# Reading a minibinder's interface with a MarR regulator

The surface our binder covers spans helices and strands of a MarR family transcriptional regulator from Lentilactobacillus. It mixes nonpolar side chains with lysines, arginines and glutamines, and the 91-residue minibinder meets it with its first and third helices.

Target: MSKTNQDLLKEAIDVYLSSLKYLDNFVSEPATKYGLSFEQYLILHTIAEKQNVSLMDIASERRVTRSAISRQIKVLLQHDYIFQKPAESDRRRLYLHLTPTGEQTEKHVNDLITKRFDSWISRYGDDKVRAILKFIKEFAAEEMNSKDYTNK

Starting binder: SRSPEEVEREVIRIANEILRRFLDAAEEAPGASREELERLFADAMEELSDLYESLPPEDREVLKDFIGFQGEQWIDFFLDDDDDDDDDDDD

In silico complex, binder last:
Amino acid sequence: MSKTNQDLLKEAIDVYLSSLKYLDNFVSEPATKYGLSFEQYLILHTIAEKQNVSLMDIASERRVTRSAISRQIKVLLQHDYIFQKPAESDRRRLYLHLTPTGEQTEKHVNDLITKRFDSWISRYGDDKVRAILKFIKEFAAEEMNSKDYTNK
Amino acid sequence: SRSPEEVEREVIRIANEILRRFLDAAEEAPGASREELERLFADAMEELSDLYESLPPEDREVLKDFIGFQGEQWIDFFLDDDDDDDDDDDD
Repeated sequence: MSKTNQDLLKEAIDVYLSSLKYLDNFVSEPATKYGLSFEQYLILHTIAEKQNVSLMDIASERRVTRSAISRQIKVLLQHDYIFQKPAESDRRRLYLHLTPTGEQTEKHVNDLITKRFDSWISRYGDDKVRAILKFIKEFAAEEMNSKDYTNK
Repeated sequence: SRSPEEVEREVIRIANEILRRFLDAAEEAPGASREELERLFADAMEELSDLYESLPPEDREVLKDFIGFQGEQWIDFFLDDDDDDDDDDDD
């Protein structure tokens, strides 16, 4: 392998390691102030954005184990951010809802994430962000479409 | 007298605590049968019985029905694997 290719491989590895580390901090930091992981915030966000969200809807959207979903819901219950309530049309169907505190928390975390993203767009321009997202989408479709995601 | 809003908040708080206790117990019992999960849920209700028995009788009945449906949903969730849905081949 040429020295230039070895240097490029080293740079790719360093960018991967540093980008993943910073990305995790970027997306999760606002939620951690409220004792939440990013996944837990995303559950709150789904409930805030949609109507008639069941436990099964959460599970299917995440493609993770039932055990993992249970642990996420347990934390949200512990914080008193969510509750279940019977549907008016069928009292045996239970939908997830945000408590008033859960609504405030979801909005606050969402505002912080949005502010960070908006500042990122302002600094780098939306064209660069769109190009990066396009590349990531293409890479995932070409290289990861044959992989079995195992949450089933 | 208590407003309907205050009663609803109290019912929700108690239901969340029972569910949380059940989820803790279920996490420690991977592979539990339906009977075992039903026992774990009943144990959670009994452990918190002082809270739910502090409610007026009519509110206790509403909470009890809601918690019952909630328990059934979560037990079904733990037992229902997406792979089992292909068993529509009909016995």

Every structure and binding outcome here is computed, with no affinity measurement behind it. Each variant is built on the running best and compared with it. Replacements are always in the binder, and target residues are marked as such.

## Variant 1

Q: Binder Leu19 rests on target Leu77, and Phe69 on target Leu94. What does Leu19Lys/Phe69Lys do?

A: Predicted affinity is far lower, and no reliable pose emerges. Putting charges against two leucines probably spoils nonpolar packing.

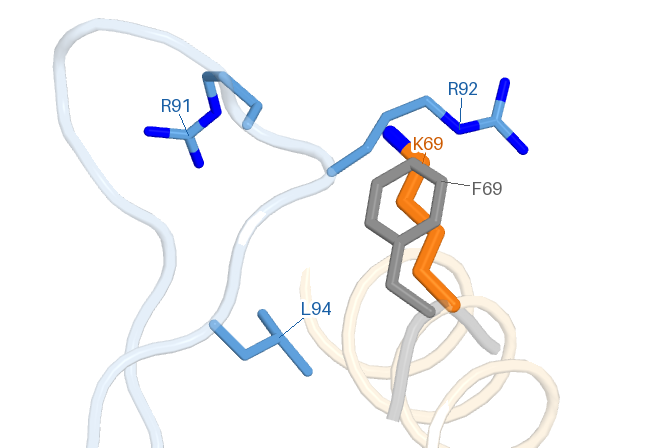
Phe69Lys overlaid on the earlier pose near target Arg91, Arg92 and Leu94, with the old side chain gray, the new orange and target residues blue. Throughout, dashed lines are the polar contacts of just the one model drawn; the text goes by what most predictions agree on, which may be fewer bonds.

## Variant 2

Q: Arg20 touches target Gln78 and Leu23 target Lys74, while Phe77 nestles among target Leu55, Met56, Ala59, Arg66 and Ile69. How does Arg20Glu/Leu23Phe/Phe77Ile fare?

A: It is predicted to bind much worse, with its placement uncertain. Isoleucine may underfill the ring's site, though the other replacements could also contribute.

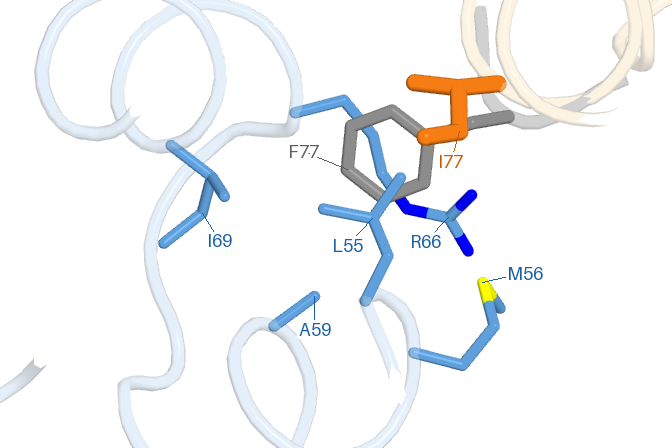
Phe77Ile overlaid on the earlier pose, by target Leu55, Met56 and Ile69.

## Variant 3

Q: Ile12 contacts target Phe83, and Asp80 and Asp81 graze target Arg66. What follows from Ile12Val/Asp80Leu/Asp81Gln?

A: The modelled interaction gets much weaker. Val12 keeps its partner, Leu80 meets target Met56 and Arg66, and Gln81 finds nothing lasting. Removing two acids near an arginine may be costly.

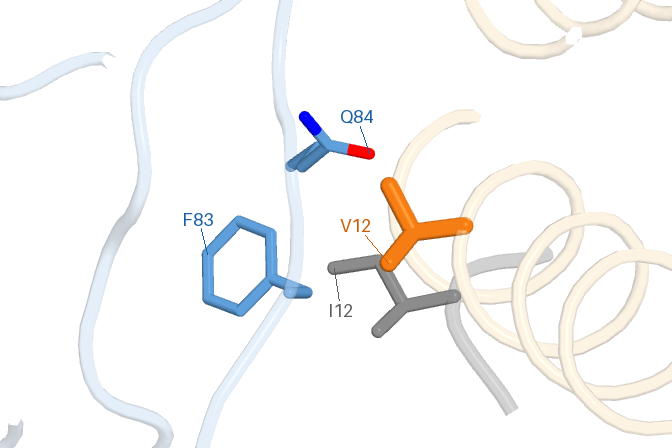
Ile12Val beside target Phe83 and Gln84.

## Variant 4

Q: Gln70 hydrogen-bonds to target Gln84 and touches target Leu94; Leu19 meets target Leu77. What about Leu19Met/Gln70Tyr?

A: Predicted affinity falls sharply. Tyr70 bonds to the backbone of target Gln84 and Lys85, but Met19 loses hold of target Leu77. The new bonds apparently cannot offset the disturbance.

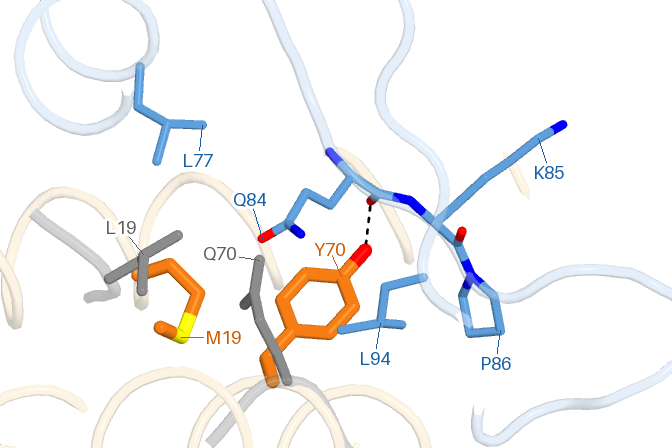
Leu19Met/Gln70Tyr with target Leu77, Gln84 and Lys85.

## Variant 5

Q: Glu8 forms a salt bridge with target Lys85, Arg20 meets target Gln78, and Gln73 contacts target Gln84 and Leu94. Where does Glu8Asp/Arg20Glu/Gln73Trp lead?

A: To far lower predicted affinity and no dependable pose. Tryptophan may crowd the strands, but its effect is not isolated.

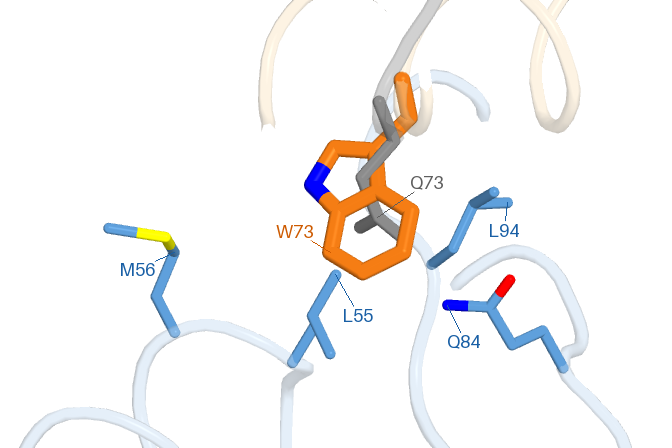
Gln73Trp overlaid on the earlier pose, near target Gln84 and Leu94.

## Variant 6

Q: Asn16 touches target Leu77 and bonds to target Ile82's backbone; Gln73 bonds to target Gln84. What does Asn16Gln/Gln73Thr change?

A: The variant is predicted to bind far worse and cannot be placed with confidence. Both positions stay polar, so side-chain length may matter.

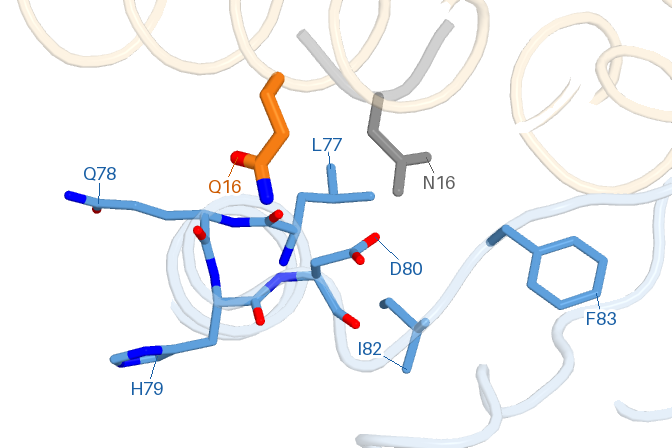
Asn16Gln overlaid on the earlier pose, near target Leu77 and Ile82.

## Variant 7

Q: Glu8 pairs with target Lys85, Leu19 lies on target Leu77, and Phe77 sits by target Leu55 and Met56. How does Glu8Gln/Leu19Glu/Phe77Leu compare?

A: The modelled interaction gets far weaker, leaving no trustworthy pose. Charging one nonpolar contact while shrinking another is a plausible cause.

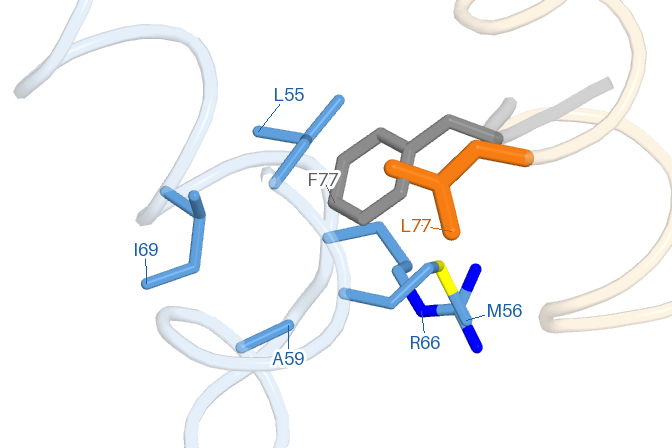
Phe77Leu overlaid on the earlier pose, by target Leu55, Met56 and Ile69.

## Variant 8

Q: Phe66 covers target Gln84, Lys85, Pro86 and Leu94. Phe69 and Gln70 share that leucine, and Gln70 bonds to target Gln84. What comes of Phe66Tyr/Phe69Ile/Gln70Glu?

A: Predicted affinity is much lower. Ile69 keeps its contact, but Tyr66 packs only against target Pro86 and Glu70 disengages. Thinner coverage of the strands likely outweighs a new backbone bond from Tyr66 and salt bridges gained elsewhere.

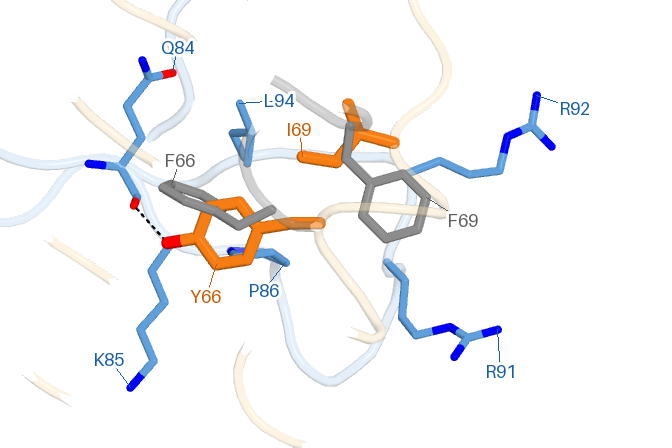
Phe66Tyr/Phe69Ile with target Gln84, Pro86 and Leu94.

## Variant 9

Q: Trp74 lies against target Leu55, Ser70 and Ile73 and bonds to target Gln84. Arg20 meets target Gln78, and Asp82 has no steady partner. What does Arg20Leu/Trp74His/Asp82Ala do?

A: It is predicted to bind worse. The binder shifts: Leu20 touches target Lys74 and Gln78, His74 only target Leu94, and Ala82 nothing. The smaller ring probably cannot fill tryptophan's place.

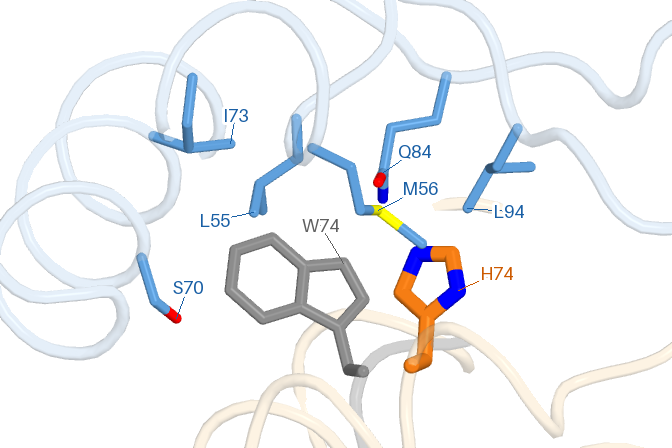
Trp74His among target Leu55, Ile73 and Leu94.

## Variant 10

Q: Asp24 pairs with target Lys74, Trp74 spans target Leu55, Ser70 and Ile73, and Asp80 brushes target Arg66. What happens with Asp24Glu/Trp74His/Asp80Glu?

A: The modelled interaction gets weaker. Glu80 gains a salt bridge to target Arg66, while Glu24 loses its own. His74 retains target Leu55 and Gln84 but packs less widely, again suggesting that ring size matters.

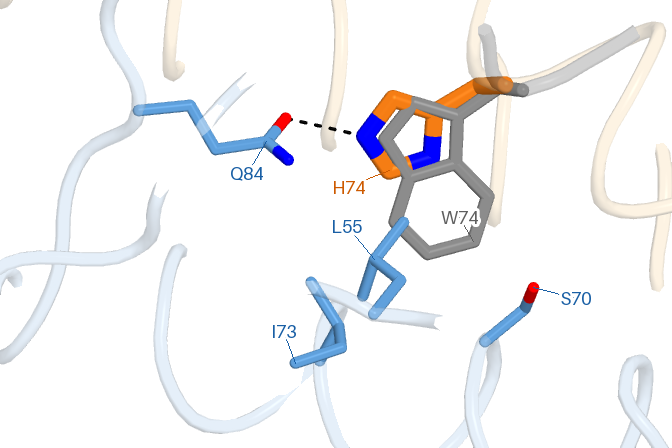
Trp74His with target Leu55, Ser70, Ile73 and Gln84.

## Variant 11

Q: Leu19 and Leu23 lean on target Leu77 and Lys74, respectively. How does Leu19Ile/Leu23His fare?

A: Predicted affinity drops steeply. His23 keeps its partner, but Ile19 hardly reaches target Leu77. Leucine's shape may matter alongside its nonpolar character, though histidine could share the blame.

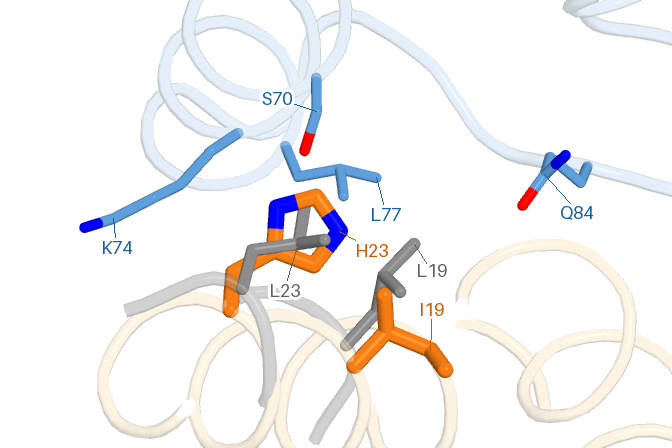
Leu19Ile/Leu23His beside target Lys74 and Leu77.

## Variant 12

Q: Asp24 pairs with target Lys74, Gln73 contacts target Gln84 and Leu94, and Phe78 touches target Ser70. What follows from Asp24Ser/Gln73Glu/Phe78Leu?

A: It is predicted to bind much worse. Ser24 and Leu78 only skim their partners, Glu73 pairs with target Arg92, and the binder moves, taking Leu19 off target Leu77. The new salt bridge may come at the expense of fit.

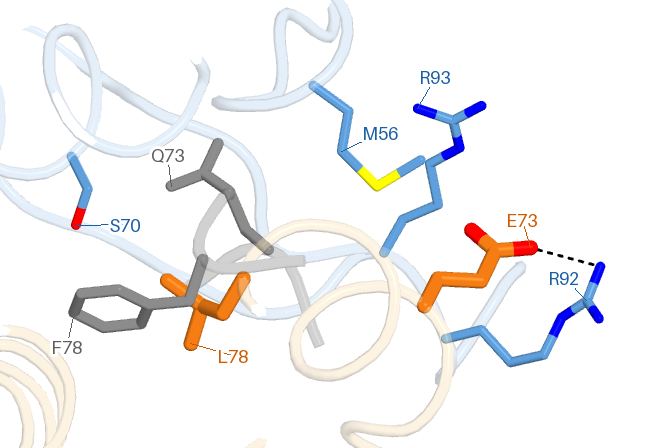
Gln73Glu/Phe78Leu near target Ser70 and Arg92, with the old binder overlaid on the new pose.

## Variant 13

Q: Ile12 meets target Phe83, and Gln73 target Gln84 and Leu94. What about Ile12Val/Gln73Glu?

A: The modelled interaction gets much weaker. Val12 keeps its contact, while Glu73 trades the bond to target Gln84 for contacts including a salt bridge with target Arg93. The acid may misdirect this position, but valine's cost is unresolved.

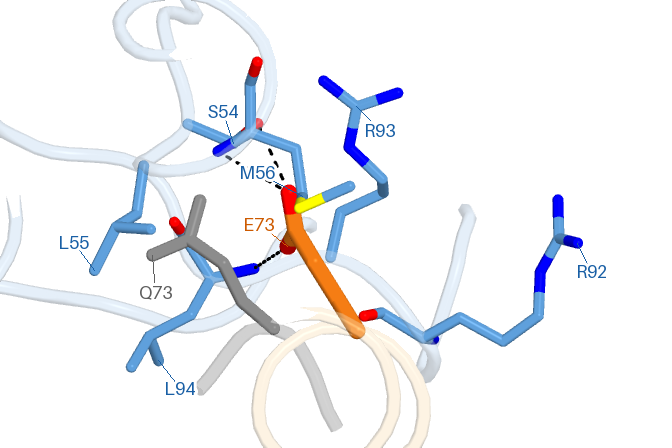
Gln73Glu near target Met56, Arg93 and Leu94, with the old binder overlaid on the new pose.

## Variant 14

Q: Leu23 rests on target Lys74, Gln73 bonds to target Gln84, and Asp82 has no lasting contact. How does Leu23Met/Gln73Ser/Asp82Tyr compare?

A: Predicted affinity is lower. Met23 adds target Ser70 and Ile73, Ser73 bonds to target Arg92's backbone, and Tyr82 stays free. The pose shifts, and Leu19 and Arg20 lose their partners, which may cancel those gains.

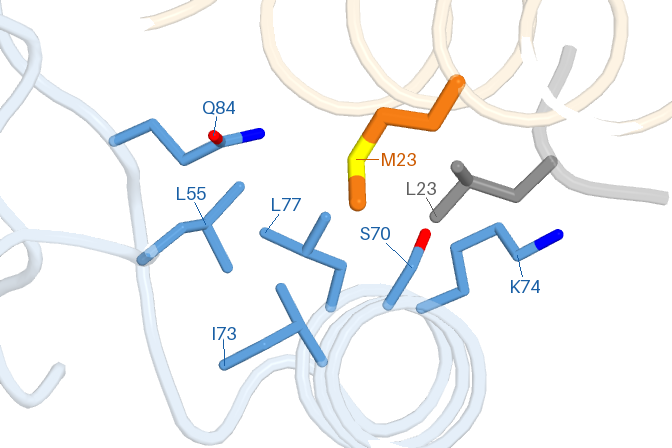
Leu23Met with target Ser70, Ile73 and Lys74.

## Variant 15

Q: Arg20 touches target Gln78, Phe69 touches target Leu94, and Asp84 has no regular partner. What does Arg20Leu/Phe69Asn/Asp84Glu do?

A: It is predicted to bind better and becomes the running best. Leu20 covers target Leu77 and Gln78, Asn69 meets target Arg92, and Glu84 stays free. Leucine plausibly suits this nonpolar spot and removes a positive charge near target Lys74. It also appeared in variant 9, where Trp74His may have masked a benefit, but no variant tests it alone.

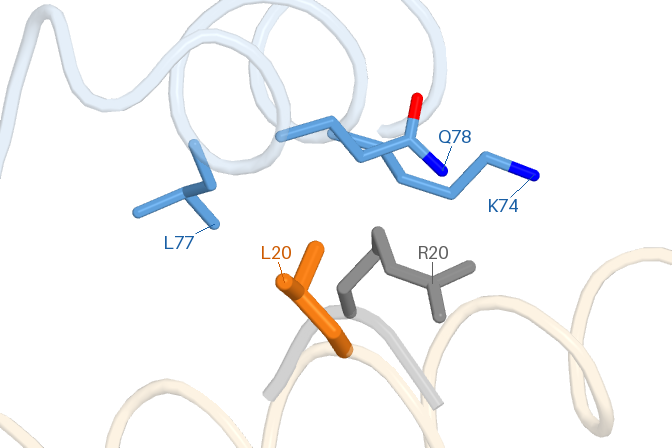
Arg20Leu beside target Lys74, Leu77 and Gln78.

## Variant 16

Q: Asn16 now just grazes target Leu77, Leu20 covers target Leu77 and Gln78, and Asp86 has no steady contact. Where does Asn16Leu/Leu20Thr/Asp86Ile lead?

A: Predicted affinity is far lower, without a credible pose. Threonine may offer too little nonpolar surface, and Leu16 has no side-chain group for hydrogen bonding.

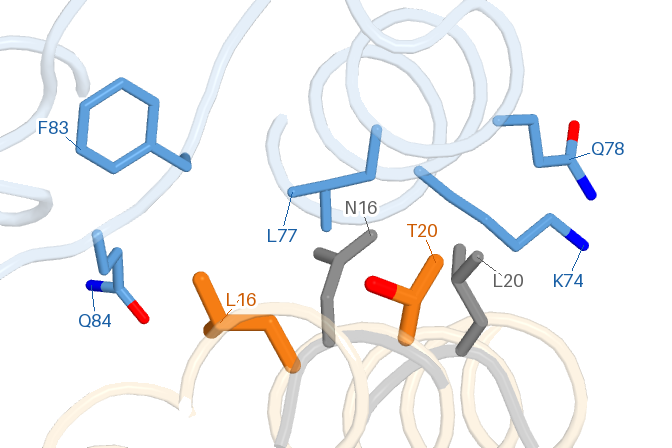
Asn16Leu/Leu20Thr overlaid on the earlier pose, near target Leu77, Gln78 and Phe83.

## Variant 17

Q: Asp24 forms a salt bridge with target Lys74, and Phe78 touches target Ser70. What comes of Asp24Met/Phe78Leu?

A: The modelled interaction gets stronger, making this the running best. Met24 packs against target Lys74, Leu78 brushes target Arg66 and Ser70, and Asn16 engages target Phe83 and Gln84. Glu8's salt bridge and Gln73's bond to target Gln84 disappear. Methionine may suit the lysine's hydrocarbon stem better than glutamate or serine did, though the credit cannot be divided.

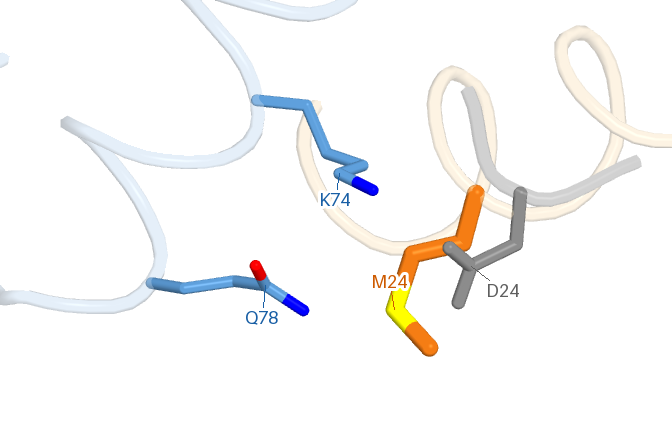
Asp24Met beside target Lys74 and Gln78.

## Variant 18

Q: Gln73 now bonds to target Arg92's backbone and touches target Leu94, while Asp81 contacts target Thr65, Arg66 and Ser67. How does Gln73Glu/Asp81Gly fare?

A: It is predicted to bind far worse, and its pose is unresolved. Glutamate cannot donate glutamine's side-chain hydrogen bonds, and glycine removes the acid's contacts; either could be responsible.

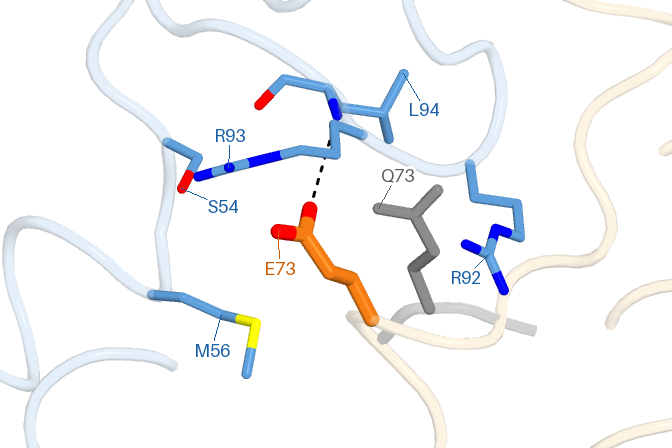
Gln73Glu near target Arg92, Arg93 and Leu94.

## What this target wants

The overall best is variant 17, carrying Arg20Leu/Asp24Met/Phe69Asn/Phe78Leu/Asp84Glu. Its interface is confidently modelled, and its predicted affinity is far higher than the starting binder's.

Final binder: SRSPEEVEREVIRIANEILLRFLMAAEEAPGASREELERLFADAMEELSDLYESLPPEDREVLKDFIGNQGEQWIDFLLDDDDEDDDDDDD

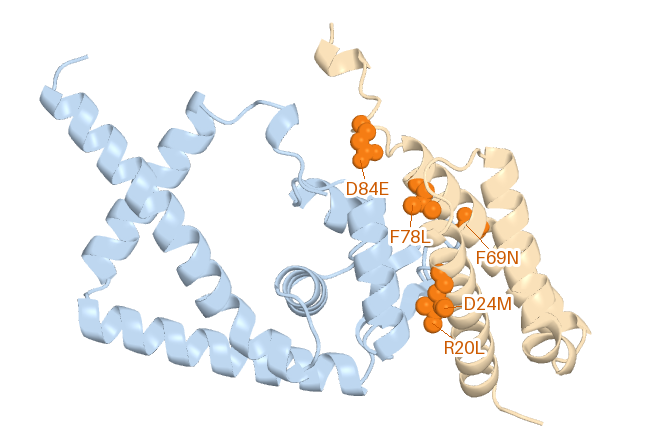
The final complex, target pale blue and binder pale orange, with side chains that differ from the start as orange spheres.

On the binder's first helix, the predictions favor nonpolar side chains: Ile12 against target Phe83, and Leu19, Leu20, Leu23 and Met24 along target Lys74, Leu77 and Gln78. On the third helix, they favor large rings: Phe66 over target Pro86 and Leu94, and Trp74 and Phe77 around target Leu55.

Neutral amides at binder positions 16, 69, 70 and 73 supply hydrogen bonds to target Gln84, Arg91 and Arg92. Acids fit at the edges, with Glu27 at target Lys74, and Asp80 and Asp81 at target Arg66.

Since replacements always came in groups, individual preferences remain inferences. The predictions argue against charging position 19, shrinking the rings at 74 and 77, placing glutamate at 70 or 73, and sacrificing packing for an extra salt bridge.